The target is a DUF4926 domain-containing protein.

Target sequence: MSALNNLINKRVIATIEGDDKTYDIIGTVINVDVNDYYFYEKGESIFITVTINPENELPEEIDVEELQNIPLENIRKA

Starting minibinder sequence: DNIIFYFIVRVGNKVLLIDEDGELTVIDVDDEEAEEFESLLRVKLSEEKREEVLEIIDELIEEVFNN

A model of the two together, with the target as the first chain:
Amino acid sequence: MSALNNLINKRVIATIEGDDKTYDIIGTVINVDVNDYYFYEKGESIFITVTINPENELPEEIDVEELQNIPLENIRKA
Amino acid sequence: DNIIFYFIVRVGNKVLLIDEDGELTVIDVDDEEAEEFESLLRVKLSEEKREEVLEIIDELIEEVFNN
């Protein structure tokens, strides 16, 4: 039972960490997952992640077709 | 006032908090303020409160990501 429908199909910029640098990747949100996550020494809370279909070719070290498990706090409006 | 707040989520320039009485609050933040709120303790929500929270988060998403 998926929630947060207002994020589906939104064009976003995701900040992705590579080995030595970060990348800003533009794409479209195609799925949203709402999970419960234990934050060490802080407690259990909702943790929201998205799946993003990238708009352009990804850097070589990011060898995936879709960006998965991207935290909501790591995306912003494109 | 000595009201304890728990952090729920950040959506762009918005932070959603819940207090010890179960009341929800939305605050406008910059990046520095958000980091301070993100360091707060978390709390497990009842199923009823979880549903309420998700509706608010979806409204925040529309506000933040709407052109």
């Amino acid at each position: 039972m998926s929630a947060l429908n207002n994020l589906i199909n939104k064009r976003v910029i995701a900040t992705i960490e590579g080995d030595d640098k970060t990348y800003d990747i533009i794409g479209t949100v195609i799925n949203v997952d709402v999970n419960d996550y234990y934050f060490y020494e802080k407690g259990e809370s909702i943790f929201i992640t998205v799946t993003i279909n990238p708009e352009n070719e990804l850097p070589e070290e990011i060898d995936v077709e879709e960006l998965q498990n991207i935290p909501l706090e790591n995306i912003r409006k494109a | 006032d000595n009201i304890i707040f728990y952090f729920i989520v950040r959506v762009g320039n918005k932070v959603l908090l819940i207090d010890e009485d179960g009341e929800l609050t939305v605050i406008d933040v910059d990046d520095e303020e958000a980091e301070e709120f993100e360091s707060l303790l978390r709390v497990k929500l009842s199923e009823e409160k979880r549903e309420e929270v998700l509706e608010i988060i979806d409204e925040l998403i529309e506000e933040v990501f709407n052109n």

All structures and effects described here are computed rather than measured in an experiment.

Step 1 applies L41W+V53I to the starting design and yields a poorer predicted binder. In the binder's loop, L41 rests against target K42, and the larger W41 reaches target E41 as well. Position 53, in helix 2, only grazes target I46 with either side chain. Contacts are added rather than lost, so they do not explain the decline, and the starting design remains the running best.

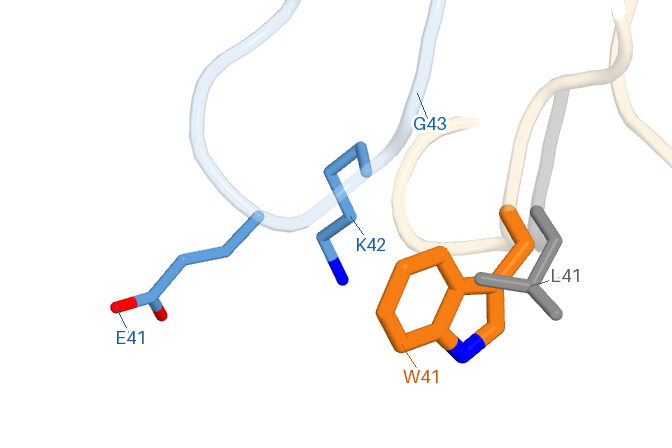
Binder change L41W beside target E41, K42 and G43, with the old side chain in gray, the new one in orange and target residues in blue. The close-ups each come from a single predicted structure, whose polar contacts are dashed; only those that persist from model to model count as bonds in the text.

In step 2, F7W+R50K is predicted to be neutral. On binder strand 1, W7 skims target S45, as F7 does, and also brushes target E73. In helix 2, the loosely engaged R50 gives way to a lysine that forms a salt bridge with target D36 and lies against target I46. The charges are complementary, but the pair brings no net gain and is not kept.

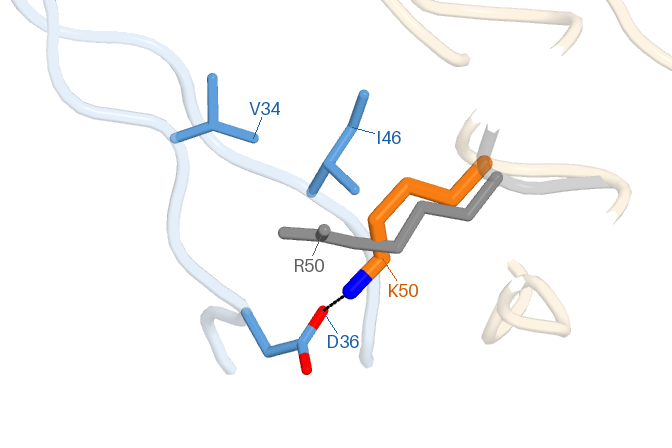
Binder change R50K with target V34, D36 and I46.

Step 3, S39T+F65Y, comes out level with the running best in the prediction. Binder position 39, in helix 1, stays at the fringe of target K42. In helix 2, F65 nestles among target L7, V12, I75, R76 and K77, and tyrosine keeps most of these neighbors, exchanging I75 for K10. The site appears to accept either aromatic ring, and neither change is carried forward.

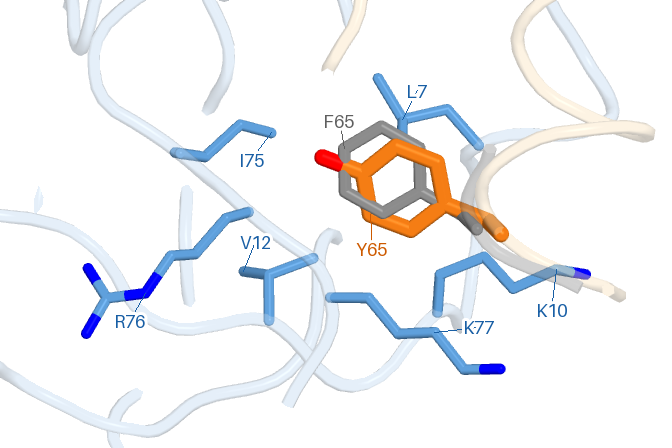
Binder change F65Y among target L7, K10, V12, I75, R76 and K77.

With L45N+V64I, step 4 underperforms by a wide margin in silico and is discarded. Binder loop residue L45 lightly touches target I46, and N45 is similarly marginal near target E44 and I46. Position 64, in helix 2, stays peripheral to target K77. Elsewhere, binder R42 loses its packing on target G43, although binder V11 and V53 settle against target L72 and I46, respectively. A polar replacement for leucine may unsettle the loop, but its effect cannot be separated from that of V64I.

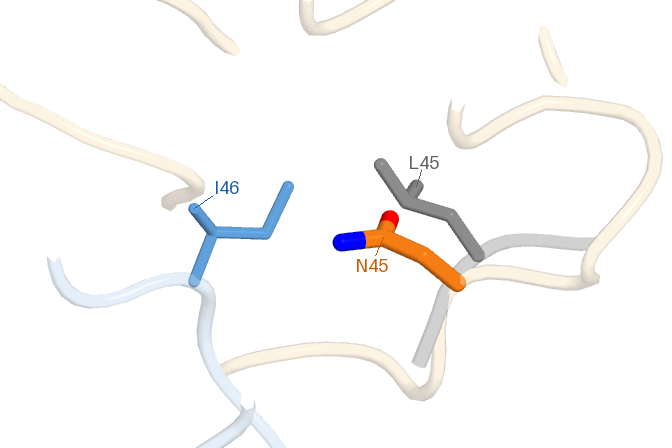
Binder change L45N next to target I46.

Step 5 introduces L54H+F65E, which is predicted to impair binding severely. Both positions lie in binder helix 2, where L54 covers target V34 and F65 occupies the patch around target L7, V12 and I75. The variant cannot be placed reliably on the target, so there are no new contacts to interpret. Putting polar or charged groups against these nonpolar surfaces is a likely cause, though either change could dominate. The running best stands.

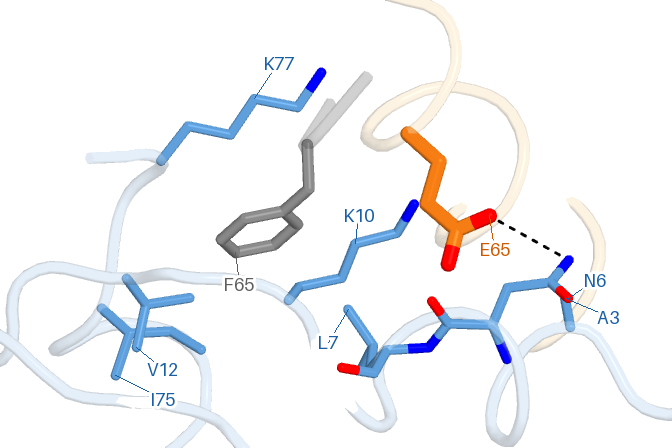
Binder change F65E with nearby target residues, including L7, V12, I75 and K77.

V43N+L54W, in step 6, gives a far poorer predicted binder and is dropped. In the running best, loop residue V43 lies at the edge of target E44 and S45, while L54 meets target V34. No dependable binding arrangement is modelled for the variant. Tryptophan is hydrophobic but may be too bulky for the space that leucine fills, and the asparagine in the loop may also contribute.

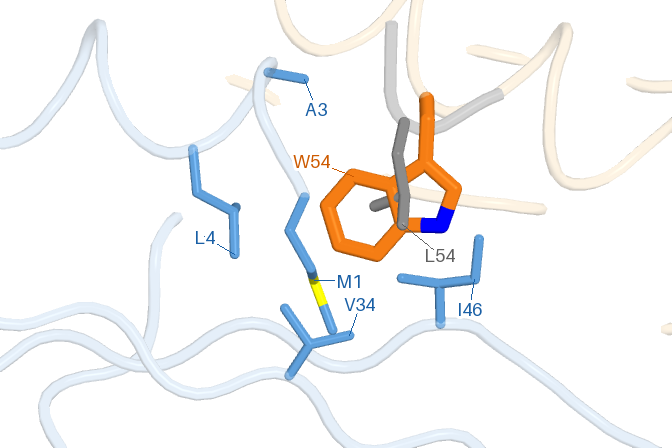
Binder change L54W with target M1, A3, L4, V34 and I46.

Step 7 tests V9A+D31E and leaves predicted binding essentially unchanged. V9, on binder strand 1, makes only glancing contact with target I48 and L72, which the shorter alanine gives up. Position 31, in helix 1, has no persistent partner on the target as either acid. The valine therefore seems to contribute little, and the running best stays as it is.

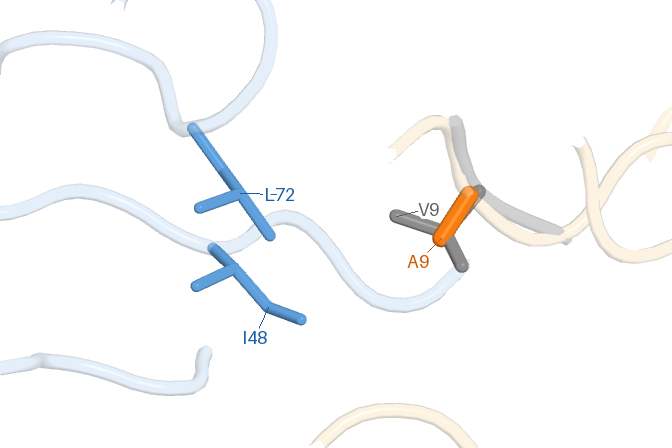
Binder change V9A near target I48 and L72.

In step 8, V11F+N67Y performs on a par with the running best in silico. On binder strand 1, V11 just reaches target L72, whereas F11 presses against both L72 and I75. The binder's last residue remains loosely associated with target K77. Binder R50 and L54 gain contacts, but I57 loses its packing on target I48, and F65 on target I75 and R76. Gains and losses plausibly cancel, and the pair is not retained.

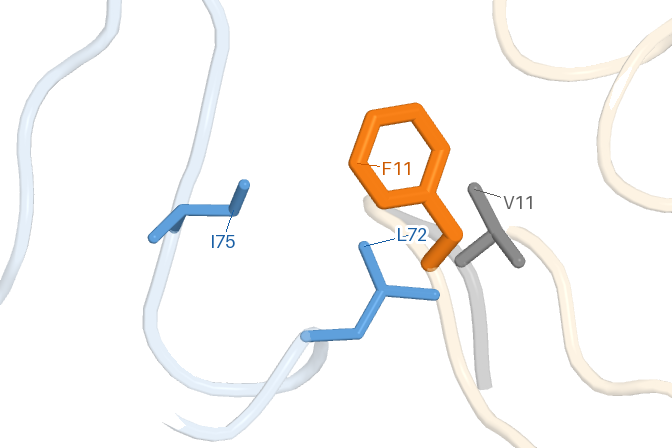
Binder change V11F with target L72 and I75.

Step 9, K44M+L54R, is predicted to be strongly deleterious and is rejected. Beforehand, binder loop residue K44 lies along target E44 and binder L54 against target V34; afterward, the binder's placement is too uncertain to assign contacts. Histidine, tryptophan and arginine at position 54 have now each accompanied this result. That suggests a need for a moderately sized aliphatic side chain, although each comes with a second change.

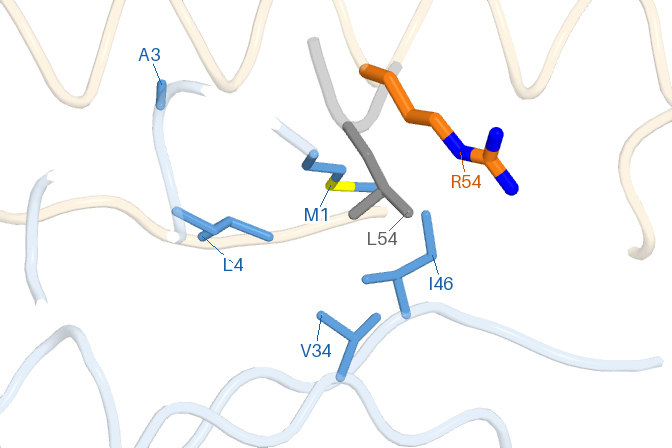
Binder change L54R with target M1, A3, L4, V34 and I46.

The changes in step 10, R10K+I57L, make no appreciable difference to predicted binding. Binder position 10, on strand 1, skirts target L72 with either basic residue. In helix 2, I57 fits against target L4 and I48, while leucine touches both only lightly. Binder V11 gains packing on target L72 and binder R50 a hydrogen bond to the backbone of target V34, which may offset the looser fit. Neither change is adopted.

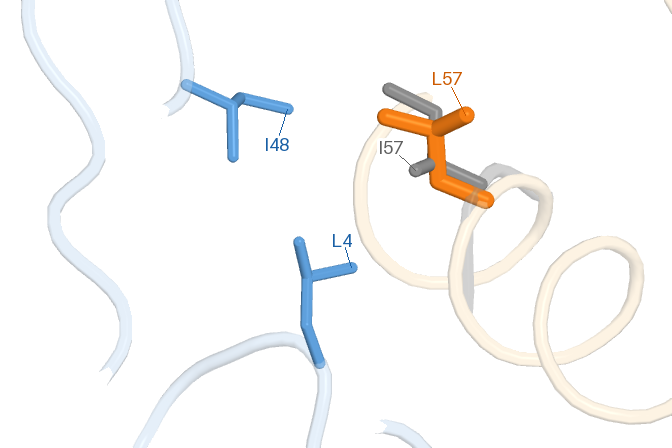
Binder change I57L beside target L4 and I48.

Step 11 makes the adjacent loop changes L40F+L41M, which are predicted to be neutral. Binder position 40 remains marginal to target K42, and M41 leans on that lysine much as L41 does. Methionine presumably offers a similar nonpolar surface to the lysine's hydrocarbon stem. The starting design is still the running best.

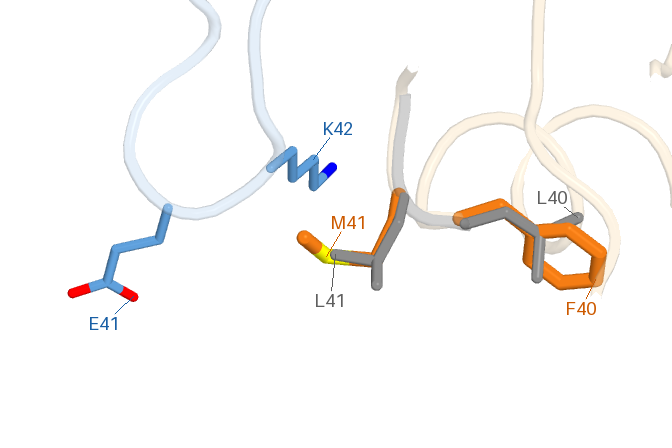
Binder changes L40F+L41M with target E41 and K42.

In step 12, I8N+N67D comes out behind in the prediction. At the binder's C terminus, D67 turns a slight contact with target K77 into a salt bridge. On strand 1, position 8 only brushes target S45 and I46 before and after, yet binder R42 loses its packing against target K42 and G43. One reading is that I8 supports the binder's local structure and that its loss outweighs the new charge pair. Both changes are set aside.

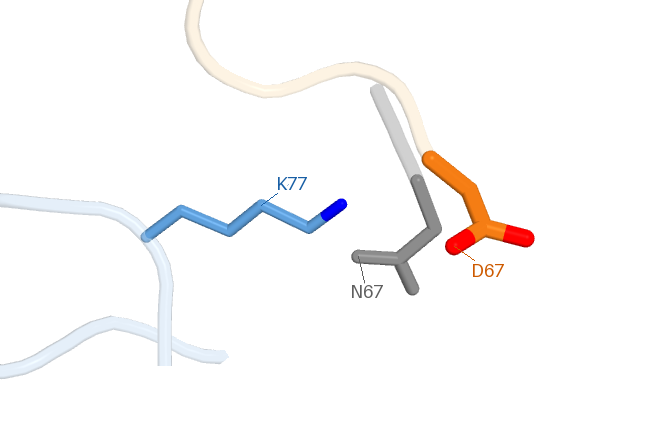
Binder change N67D next to target K77.

Step 13 introduces V9Q+D58G, which is predicted to improve binding. On binder strand 1, the weakly engaged valine becomes a glutamine that lies against target L72 and hydrogen-bonds to target E73, a role suited to its longer chain and amide tip. In helix 2, D58 rests on target L4 and N6 and hydrogen-bonds with N5 and N6, whereas glycine keeps only the backbone bond to N6. Binder E62 now hydrogen-bonds to target N6 instead of packing on it, perhaps compensating, and binder R42 loses its packing on target G43. The glutamine's contacts are a plausible source of the gain, but neither change is isolated. Both are carried forward in the new running best.

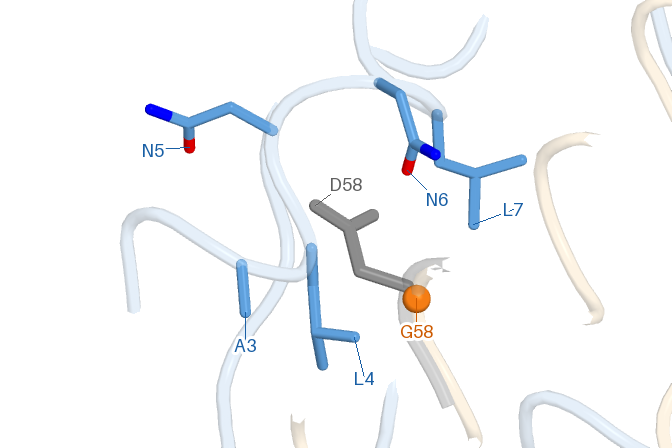
Binder change D58G with target A3, L4, N5, N6 and L7.

Built on that design, step 14 adds F7W+K49V and outperforms it in silico. Where binder F7 only skims target S45, W7 lays its broader ring against target E73. Position 49, in helix 2, has no lasting target contact in either form, while binder L54 extends its packing to target I46. Because F7W is part of a neutral pair in step 2, the benefit here may depend on the changes from step 13, on K49V or on retaining R50. The variant becomes the running best.

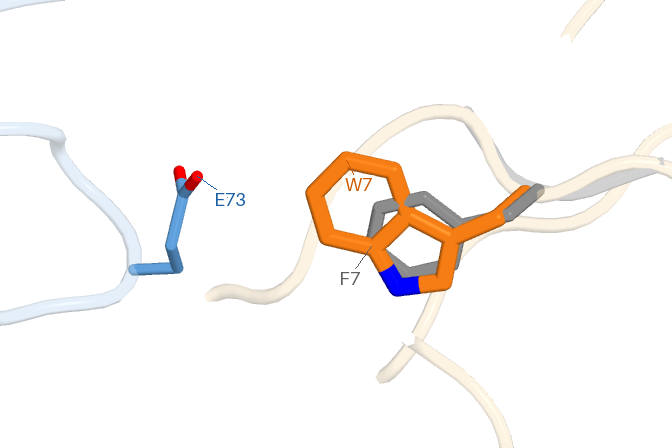
Binder change F7W beside target E73.

Step 15, E38M+N66G, produces a poorer predicted binder. In the running best, E38 in helix 1 makes a backbone hydrogen bond with target K42 but sits near the like-charged target E73. Methionine removes that repulsion and rests against E73, though the hydrogen bond disappears. In binder helix 2, N66 both hydrogen-bonds to and lies against target K10, which glycine scarcely reaches, and binder I61 loses its packing on target N6. These losses seem to outweigh new packing by binder L45 and V53 on target I46, and the pair is not kept.

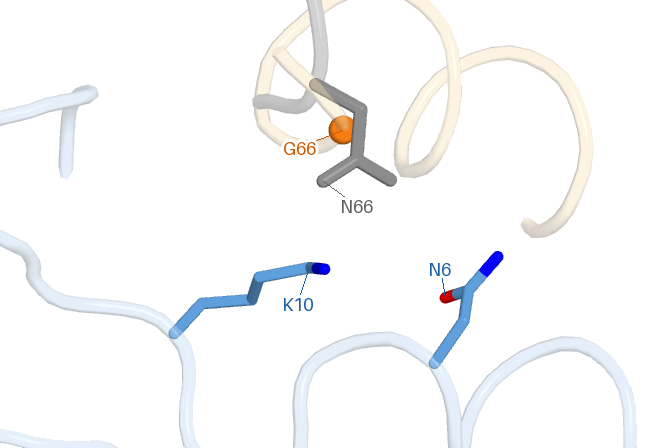
Binder change N66G with target N6 and K10.

In step 16, I8W+L24I falls far behind in the prediction and is discarded. Binder position 24, on strand 3, makes no sustained target contact before or after. On strand 1, I8 only grazes target S45 and I46, but W8 takes over the contact with target E73, and W7 shifts to target I46. Binder R42 gains a salt bridge to target E73 while losing its packing on target S45. The bulky ring probably forces an unfavorable rearrangement, consistent with the structural role for I8 suggested by step 12.

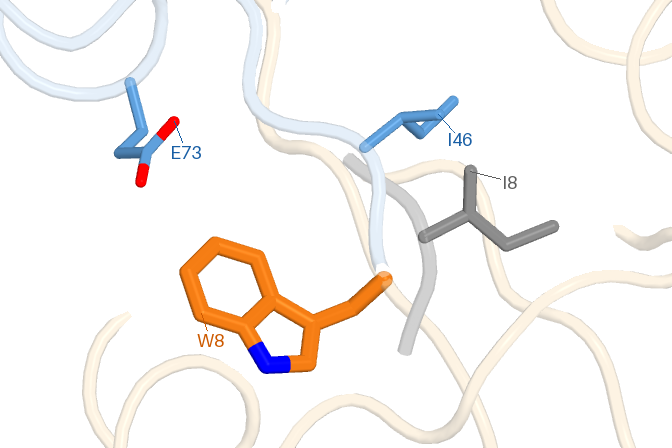
Binder change I8W with target I46 and E73.

The best design overall is that of step 14, which carries F7W+V9Q+K49V+D58G. It is a far better predicted binder than the starting design, and its interface is modelled with confidence.

Final sequence: DNIIFYWIQRVGNKVLLIDEDGELTVIDVDDEEAEEFESLLRVKLSEEVREEVLEIIGELIEEVFNN

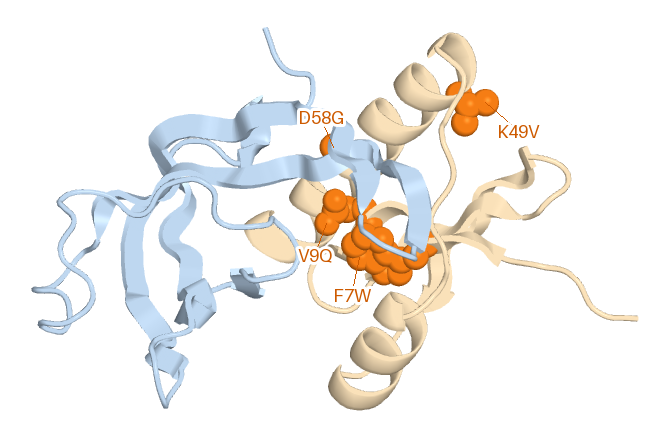
The whole final complex, with the target in pale blue, the binder in pale orange and the side chains that differ from the start as orange spheres.

Against this target, the predictions favor a nonpolar face on binder helix 2. It places L54 on target V34 and I46, I57 on target L4 and I48, I61 on target L4, N6 and L7, and an aromatic ring at position 65, phenylalanine or tyrosine, by target L7 and V12. Polar contacts border this face: binder R50 pairs with target D36, binder E62 and the G58 backbone bond to target N6, and binder N66 bonds to target K10. In the binder's loop, R42 and V43 make backbone hydrogen bonds with target K42 and E44, and leucine or methionine suits position 41. On strand 1, the favored design presents W7 and Q9, a large aromatic and a hydrogen-bonding amide, to the region of target L72 and E73.

Because the changes come in pairs, what to avoid at any single position is an inference. The predictions disfavor polar, charged or very bulky replacements for binder L54, an acid at position 65, asparagine or tryptophan in place of I8, asparagine at loop positions 43 and 45, tryptophan at 41 and glycine at 66. They do not reliably reward an extra salt bridge or added bulk, and they favor new contacts that leave the nonpolar packing of helix 2 in place.